# Editing a nanobody against the molybdopterin synthase sulfur carrier subunit

A proline stands out in this binding site, lying among isoleucines where the target's last strand gives way to its tail. The target is the bacterial molybdopterin synthase sulfur carrier subunit, and the binder is a 125-residue nanobody. Every structure and every shift in binding described here comes from prediction, not measurement.

Target sequence: MATVIIPAPLRVFSNGESKAEVPGATLGALLRALDDRYPGIYDRVVAEGRVRPELAIAIDGEAASYSLHEPLRPNADITIIPAIGGG

Starting nanobody: DVQLVESGGGLVQAGGSLRLSCAASGFTFSDYDQKWGRQAPGKGREWVSGITATWQGTAYASSVKGRFTISRDNAKNTLYLQMNNLKPEDTALYYCAKLDDDPYDKGSVLETAYWGQGTQVTVSS

This is the structural model for those sequences.
């Protein structure tokens, strides 16, 4: 089970919960499992087959432009956080 | 009025450490995710690190992971960045920022970001 930290703007979908444990062998599978628990949250994170550019995803603390096919270790730490665009 | 005031920058030798602070006012600090960014001379802004409002979820750019630690003290309305093992390429003006809008609202995320004036970090080789 991976641990997902839900950012403040998405807590409307999670009834105020900021942390969830969900399964997933890839980032995409994890986000769909999160949606099973909190309906509507997938579409707020993903658009057109990728993570929305307004968000950053950190896997085990490292933020990058991960694809939905990115493999996850069994106990990955996932943080979803609003991105800051560069200048 | 939202205000973010950075401090703690300075001149430091490579391999050294600095701790940046960002004092926040004009909003309920504990309700908002917080971020550090930086801008080197003649370059665009680079996202450095973020921390969620609750549970203290953290994220780091690859260039700083393992060397920098973001933290927050909600009782003091203060965001911190502990910077260790500093390198000349870390030389930049460092900014803290917050967003208070739903990132899925069209056009709202970047338009509602609040930025501090920044604190200069200069790392000499």
């Amino acid at each position: 089970m991976a641990t997902v930290i839900i950012p403040a703007p998405l807590r409307v979908f999670s009834n105020g919960e900021s942390k969830a444990e969900v399964p997933g062998a890839t980032l995409g599978a994890l986000l769909r499992a999160l949606d099973d628990r909190y309906p509507g949250i997938y579409d707020r994170v993903v658009a057109e087959g990728r993570v929305r550019p307004e968000l950053a995803i950190a896997i085990d603390g490292e933020a990058a432009s991960y694809s939905l096919h990115e493999p996850l270790r069994p106990n990955a730490d996932i943080t979803i956080i609003p991105a800051i665009g560069g200048g | 009025d939202v205000q973010l005031v950075e401090s703690g920058g300075g001149l430091v030798q490579a391999g050294g450490s600095l701790r940046l602070s960002c004092a926040a006012s004009g909003f309920t600090f504990s309700d908002y995710d917080q971020k550090w960014g930086r801008q080197a001379p003649g370059k665009g802004r680079e996202w450095v690190s973020g921390i969620t409002a609750t549970w203290q979820g953290t994220a780091y750019a690859s260039s700083v992971k393992g060397r920098f630690t973001i933290s927050r003290d909600n009782a003091k309305n203060t965001l911190y960045l502990q910077m260790n093992n500093l390198k000349p390429e870390d030389t930049a003006l460092y900014y803290c920022a917050k967003l208070d809008d739903d990132p899925y609202d069209k056009g709202s995320v970047l338009e509602t970001a609040y930025w501090g004036q920044g604190t200069q970090v200069t790392v000499s080789s």

Numbering runs sequentially along each chain, without an antibody scheme. At the start, binder Asp33, Lys35 and Leu99 meet that proline, target Pro82. Among the binding loops, CDR2 covers target Ile5, Ser18 and Lys19, while the framework meets target Gly61 to Ala63 and Ile84. Each candidate is made from, and compared with, the working design, meaning the best so far.

## Trp55 to Asp and Thr58 to Ser

Do these CDR2 edits leave the nanobody binding better or worse than the starting design? Better, by prediction, and both carry forward.

Trp55 rests against target Ile5 and Lys19, whereas Asp55 has no steady partner here. Ser58, like the threonine, only grazes target Ala58, Gly61 and Thr79. Binder Lys35 gains a hydrogen bond to the backbone of target Ala83, which may help, but neither edit can be credited alone.

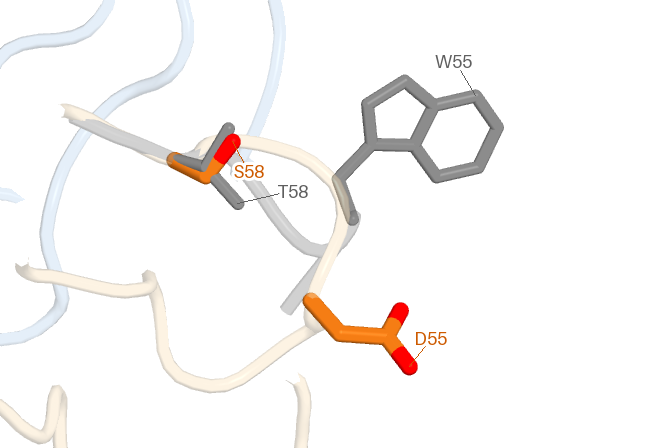
Trp55 to Asp and Thr58 to Ser, with old side chains gray and new ones orange; target residues, blue in close-ups, are too distant to appear. Dashes in these pictures mark polar contacts in a single prediction; a bond that most other predictions lack is treated as absent in the text.

## Asp33 to Tyr

Relative to the working design, is this candidate a tighter or a looser binder? It is predicted to be far looser and is dropped.

In CDR1, Asp33 touches target Pro7, Ala8 and Pro82 and hydrogen-bonds to the Ala8 backbone. The tyrosine candidate has no reliable placement on the target, possibly because a ring cannot fit where the short carboxylate does.

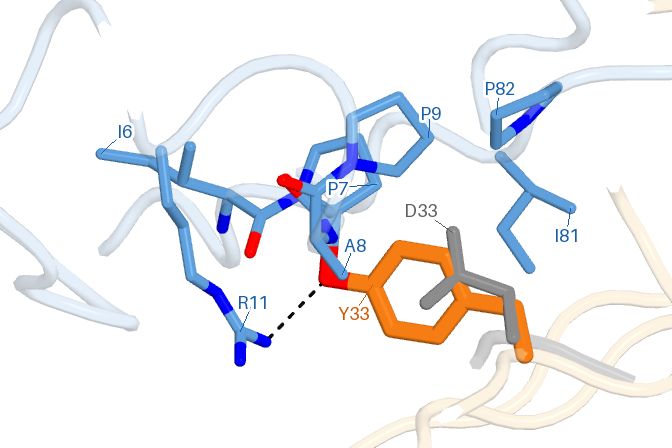
Asp33 to Tyr, beside target Pro7, Ala8 and Pro82.

## Thr52 to Val and Lys106 to Met

Does this candidate lose affinity? Yes, predicted affinity falls, and neither edit is kept.

Val52 preserves threonine's contacts with target Ile5 and Ile81. In CDR3, position 106 trades target Val12 and Phe13 for Leu55, while binder Tyr104 picks up Val12. Binder Lys35 loses its bond to target Ala83. Either edit could be responsible.

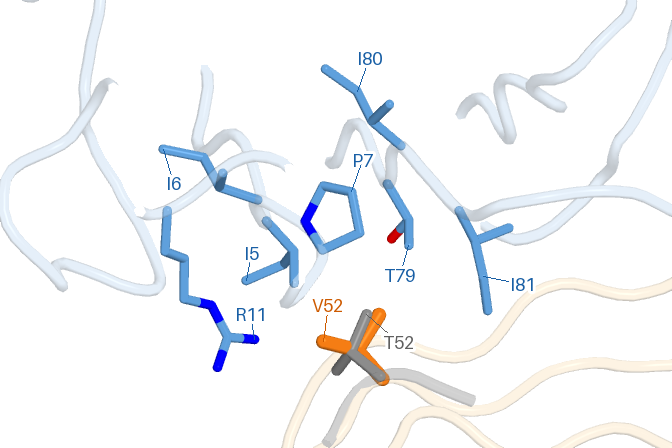
Thr52 to Val, with target Ile5, Pro7 and Ile81.

## Asp33 to Trp

What would you anticipate from tryptophan at position 33? A steep decline is predicted, so Asp33 stays.

Aspartate's fit against target Pro7, Ala8 and Pro82 gives way to an uncertain pose. The indole is bulky and cannot accept a backbone hydrogen bond as a carboxylate can, and both differences may matter.

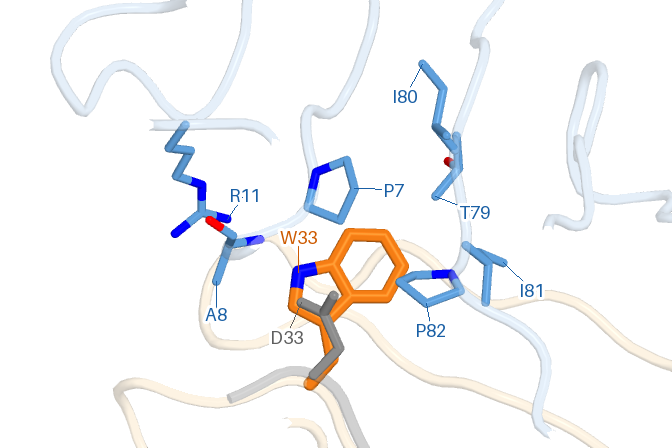
Asp33 to Trp, near target Pro7, Ala8 and Ile81.

## Leu110 to Glu

Does this CDR3 edit make the binder weaker? Not weaker, just about equivalent in the prediction. The working design retains leucine.

Leu110 lies against target Pro9, Arg44, Glu54 and Leu55, while glutamate finds no lasting contact. The pose shifts: binder Gln56, Leu99 and Val109 reach target Ile5, Ile84 and Glu54, respectively. Binder Lys35 loses its bond to target Ala83, and binder Trp47 leaves Ile84. Gains and losses seem to cancel.

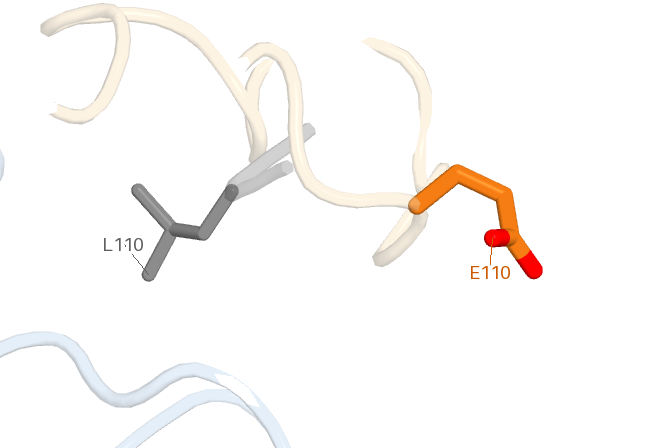
Leu110 to Glu, with the old binder laid onto the new pose.

## Gly50 to Ala and Leu110 to Ile

Is binding better or worse with this pair? Predicted binding is worse, and the pair is set aside.

Alanine's methyl turns a glancing approach to target Ile81 into packing, but Ile110 loses leucine's contacts. Binder Glu111 gains target Ile84, and binder Asp33 loses target Pro7. Since glutamate sheds the same contacts at 110 without evident cost, crowding at 50 is plausible, though not isolated.

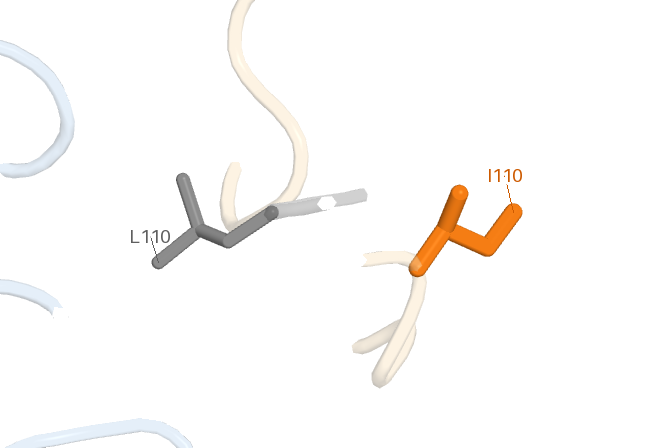
Leu110 to Ile, with the old binder overlaid on the new pose.

## Ala59 to Asn

Is the asparagine candidate tighter or looser than the working design? Much looser, as computed, so alanine remains.

Ala59 in CDR2 skims target Ala58, Gly61, Ala63 and Ile81. With asparagine, no dependable complex emerges. A larger polar group might disturb the backbone pairing of neighboring binder Tyr60 with the target.

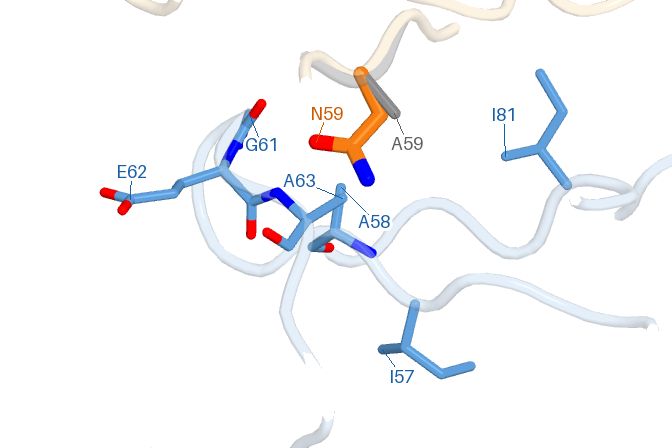
Ala59 to Asn, laid onto the earlier pose beside target Ala58, Gly61 and Ala63.

## Leu99 to Asp

Does this CDR3 edit cost affinity? No, predicted affinity is roughly preserved, although the edit is not adopted.

Aspartate touches target Pro82 as leucine does, and binder Leu110 now reaches that proline too. The contact at 99 apparently does not require a hydrophobic side chain.

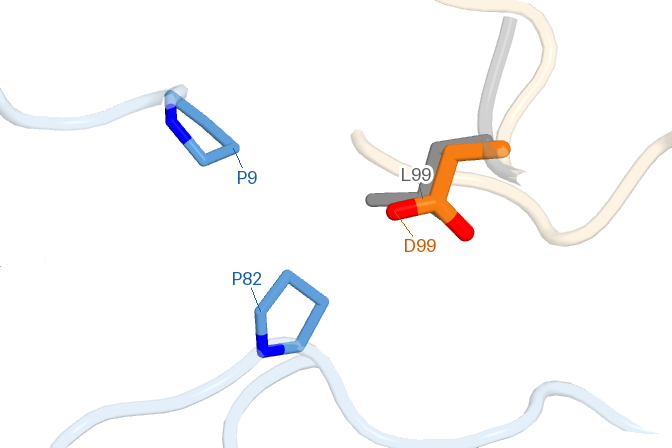
Leu99 to Asp, with target Pro9 and Pro82.

## Asp33 to Lys and Asp101 to Tyr

What would you expect from replacing both aspartates? A large decline in predicted binding, and both are retained.

Asp101 only brushes target Pro9, whereas Asp33 bonds to the backbone of target Ala8. The candidate cannot be placed with confidence. Lysine's inability to accept that bond is a likely cause, but Tyr101 may contribute.

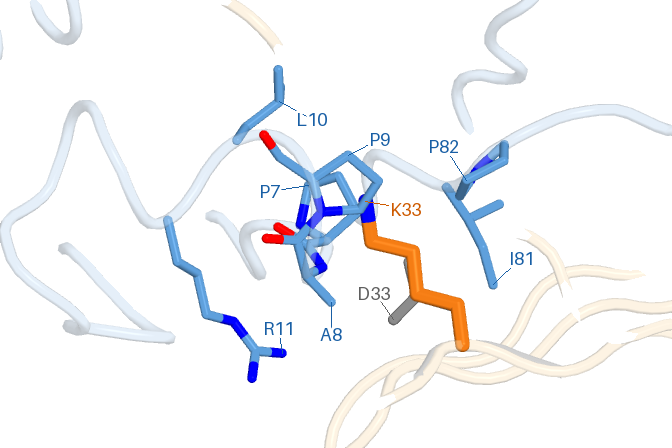
Asp33 to Lys, laid onto the earlier pose near target Pro7, Ala8 and Arg11.

## Asp31 to Tyr

Might this CDR1 edit weaken the binder? Yes, it is predicted to be far weaker, and Asp31 stays.

The aspartate scarcely reaches target Ala8, yet the tyrosine candidate lacks a trustworthy pose. So faint a contact does not explain the result.

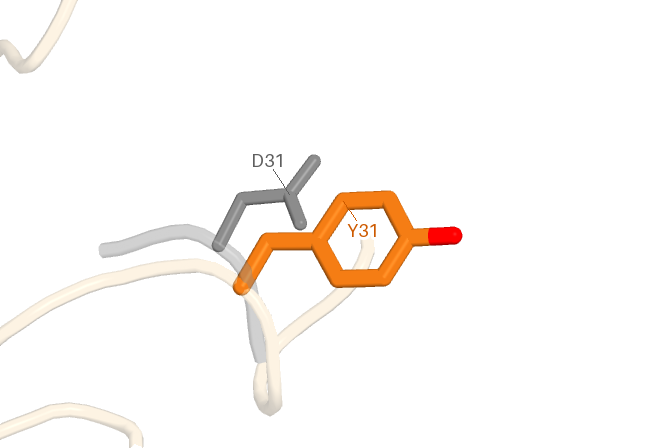
Asp31 to Tyr, with no target residue near enough to draw.

## Asp33 to Ile

Does isoleucine here leave binding better or worse? Far worse in the prediction, so it is discarded.

No convincing arrangement replaces aspartate's contacts with target Pro7, Ala8 and Pro82. Isoleucine is much smaller than the aromatics, which suggests that losing the hydrogen bond matters beyond any added bulk.

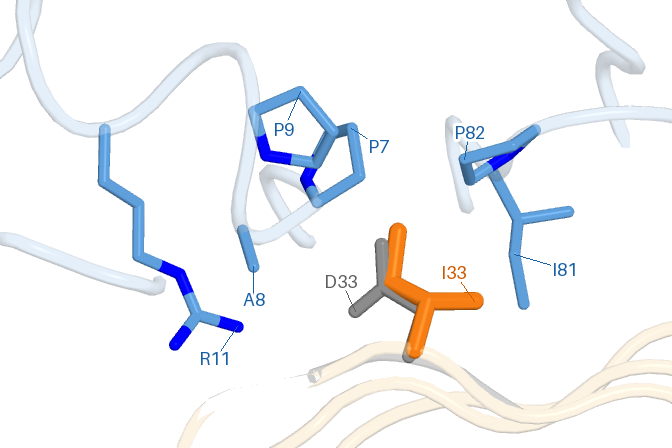
Asp33 to Ile, laid onto the earlier pose among target Pro7, Ala8 and Pro82.

## Gly50 to Tyr and Gly57 to Leu

Is the binder tighter or looser with both CDR2 glycines replaced? It is modelled as far looser, and the glycines remain.

Gly50 lightly touches target Ile81, as Gly57 does target Ile5 and Thr79. The candidate's pose is unresolved. Large side chains may crowd the target's strands or strain the loop, but the two effects cannot be assigned to either edit.

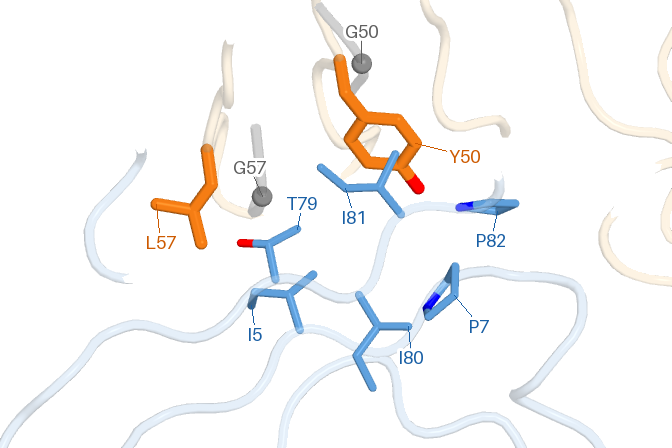
Gly50 to Tyr and Gly57 to Leu, with target Ile5, Thr79 and Ile81.

## Asp100 to Pro

Does proline in CDR3 cost affinity? No, it brings a large predicted gain and joins the working design.

Asp100 has no steady contact, and proline only grazes target Pro9 and Pro82. Elsewhere, binder Asp33, Tyr60 and Pro103 gain packing against target Ile81, Gly61 and Pro82, respectively, although binder Lys35 loses its bond to target Ala83. Proline restricts the backbone and may hold CDR3 in a shape that suits the site.

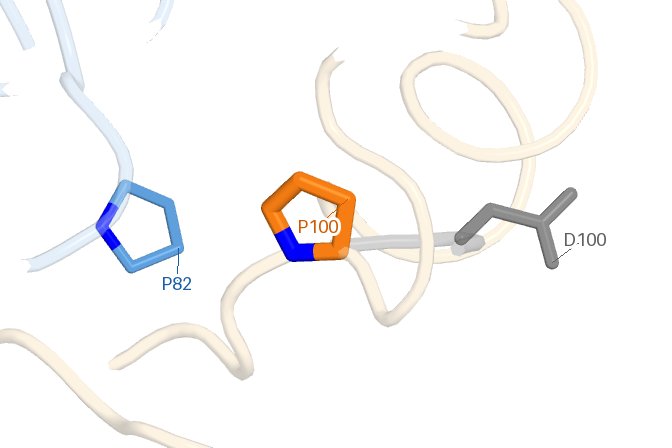
Asp100 to Pro near target Pro82, with the old binder laid onto the new pose.

## Lys35 to Tyr and Gln56 to Asp

What outcome would you anticipate from this pair? A sharp decline in computed binding, so neither carries forward.

Lys35 rests on target Ile84, a contact that tyrosine gives up. Asp56 keeps glutamine's hydrogen bond to target Ser18 and adds packing against Ile5. Binder Trp47 and Leu110 gain contacts on the target's tail, but binder Asp33, Tyr60 and Leu99 lose packing with target Pro82, Gly61 and Ile81, respectively. Tyr35 looks the likelier cause, though it is not tested alone.

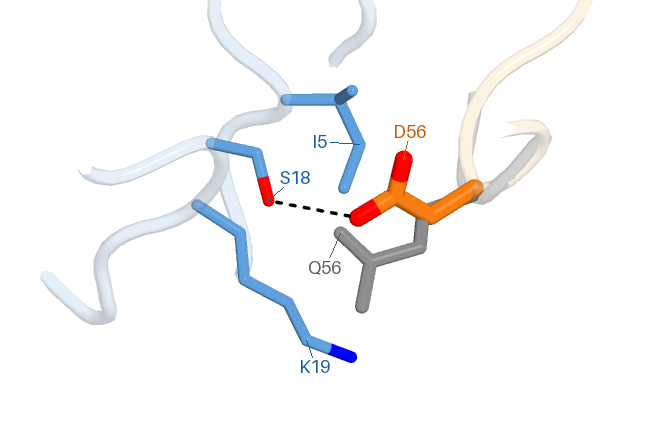
Gln56 to Asp, with target Ile5, Ser18 and Lys19.

## Thr52 to Val

Does this edit by itself make a weaker binder? Yes, weaker by prediction, and threonine stays.

Valine keeps the contact with target Ile5 and adds Ile81, but binder Asp33 loses Ile81 and binder Tyr60 loses its packing against target Gly61. The two side chains have similar shapes, so threonine's hydroxyl may help seat the surrounding residues.

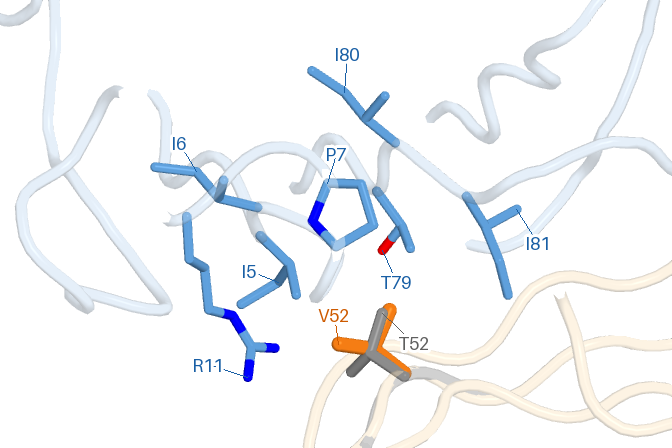
Thr52 to Val, beside target Ile5, Thr79 and Ile81.

## Thr54 to Ala

Does alanine at this CDR2 position leave binding better or worse? Predicted binding is better, and the edit is kept.

Threonine just skirts target Arg11 and Ser18, and alanine does the same while also brushing Ile5. Binder Ser58 gains a backbone hydrogen bond with target Thr79. The smaller side chain may let CDR2 settle against that strand.

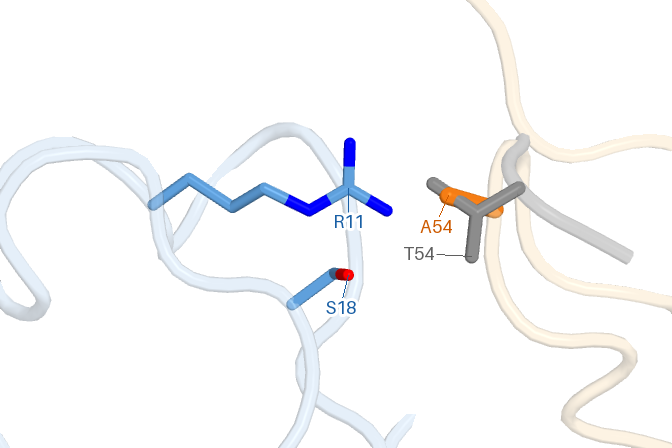
Thr54 to Ala, with target Arg11 and Ser18.

## Thr52 to Gln

Compared with the working design, is the glutamine candidate tighter or looser? It is expected to be far looser and is not adopted.

Threonine sits against target Ile5, while glutamine yields no credible pose. Taken with valine, this suggests that the position needs a side chain both compact and polar.

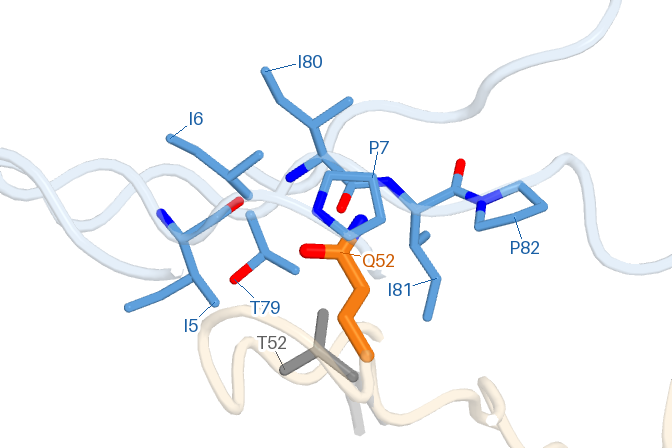
Thr52 to Gln, laid onto the earlier pose near target Ile5, Pro7 and Ile81.

## The resulting design

The best design overall carries Trp55 to Asp, Thr58 to Ser, Asp100 to Pro and Thr54 to Ala. It is predicted to bind far better than the start, with a confidently modelled interface.

Its sequence: DVQLVESGGGLVQAGGSLRLSCAASGFTFSDYDQKWGRQAPGKGREWVSGITAADQGSAYASSVKGRFTISRDNAKNTLYLQMNNLKPEDTALYYCAKLPDDPYDKGSVLETAYWGQGTQVTVSS

In this complex, binder Asp55 lies against target Ile5 and Lys19 and hydrogen-bonds to Ser18. Binder Pro100 and Pro103 both meet target Pro82, while binder Tyr104 touches target Arg44 and Glu54 and bonds to the Arg44 backbone.

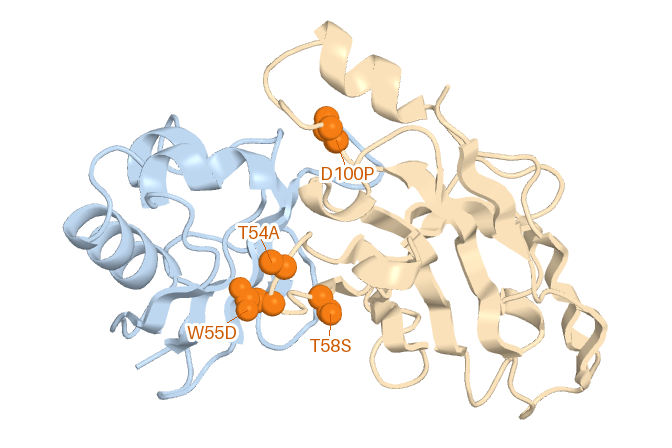
The whole complex, target pale blue and binder pale orange, with side chains that differ from the start as orange spheres.

## What this target wants from a binder

The predictions favor aspartate at binder position 33, bonded to the backbone of target Ala8 beside Pro7 and Pro82. They favor keeping binder Lys35 and Trp47 against target Ile84, and binder Tyr60 paired with the backbone of target Gly61 and Ala63. In CDR2 they prefer compact residues: threonine at 52, alanine at 54 and 59, and Asp55 with Ser58, tested only together. In CDR3 they strongly favor proline at 100, while 99 and 110 each tolerate an acidic replacement.

They argue against replacing Asp33, putting tyrosine at 31, or exchanging Thr52 for valine or glutamine. Enlarging Gly50 or Gly57 and putting tyrosine at 35 also look unfavorable, although that evidence comes only from paired edits.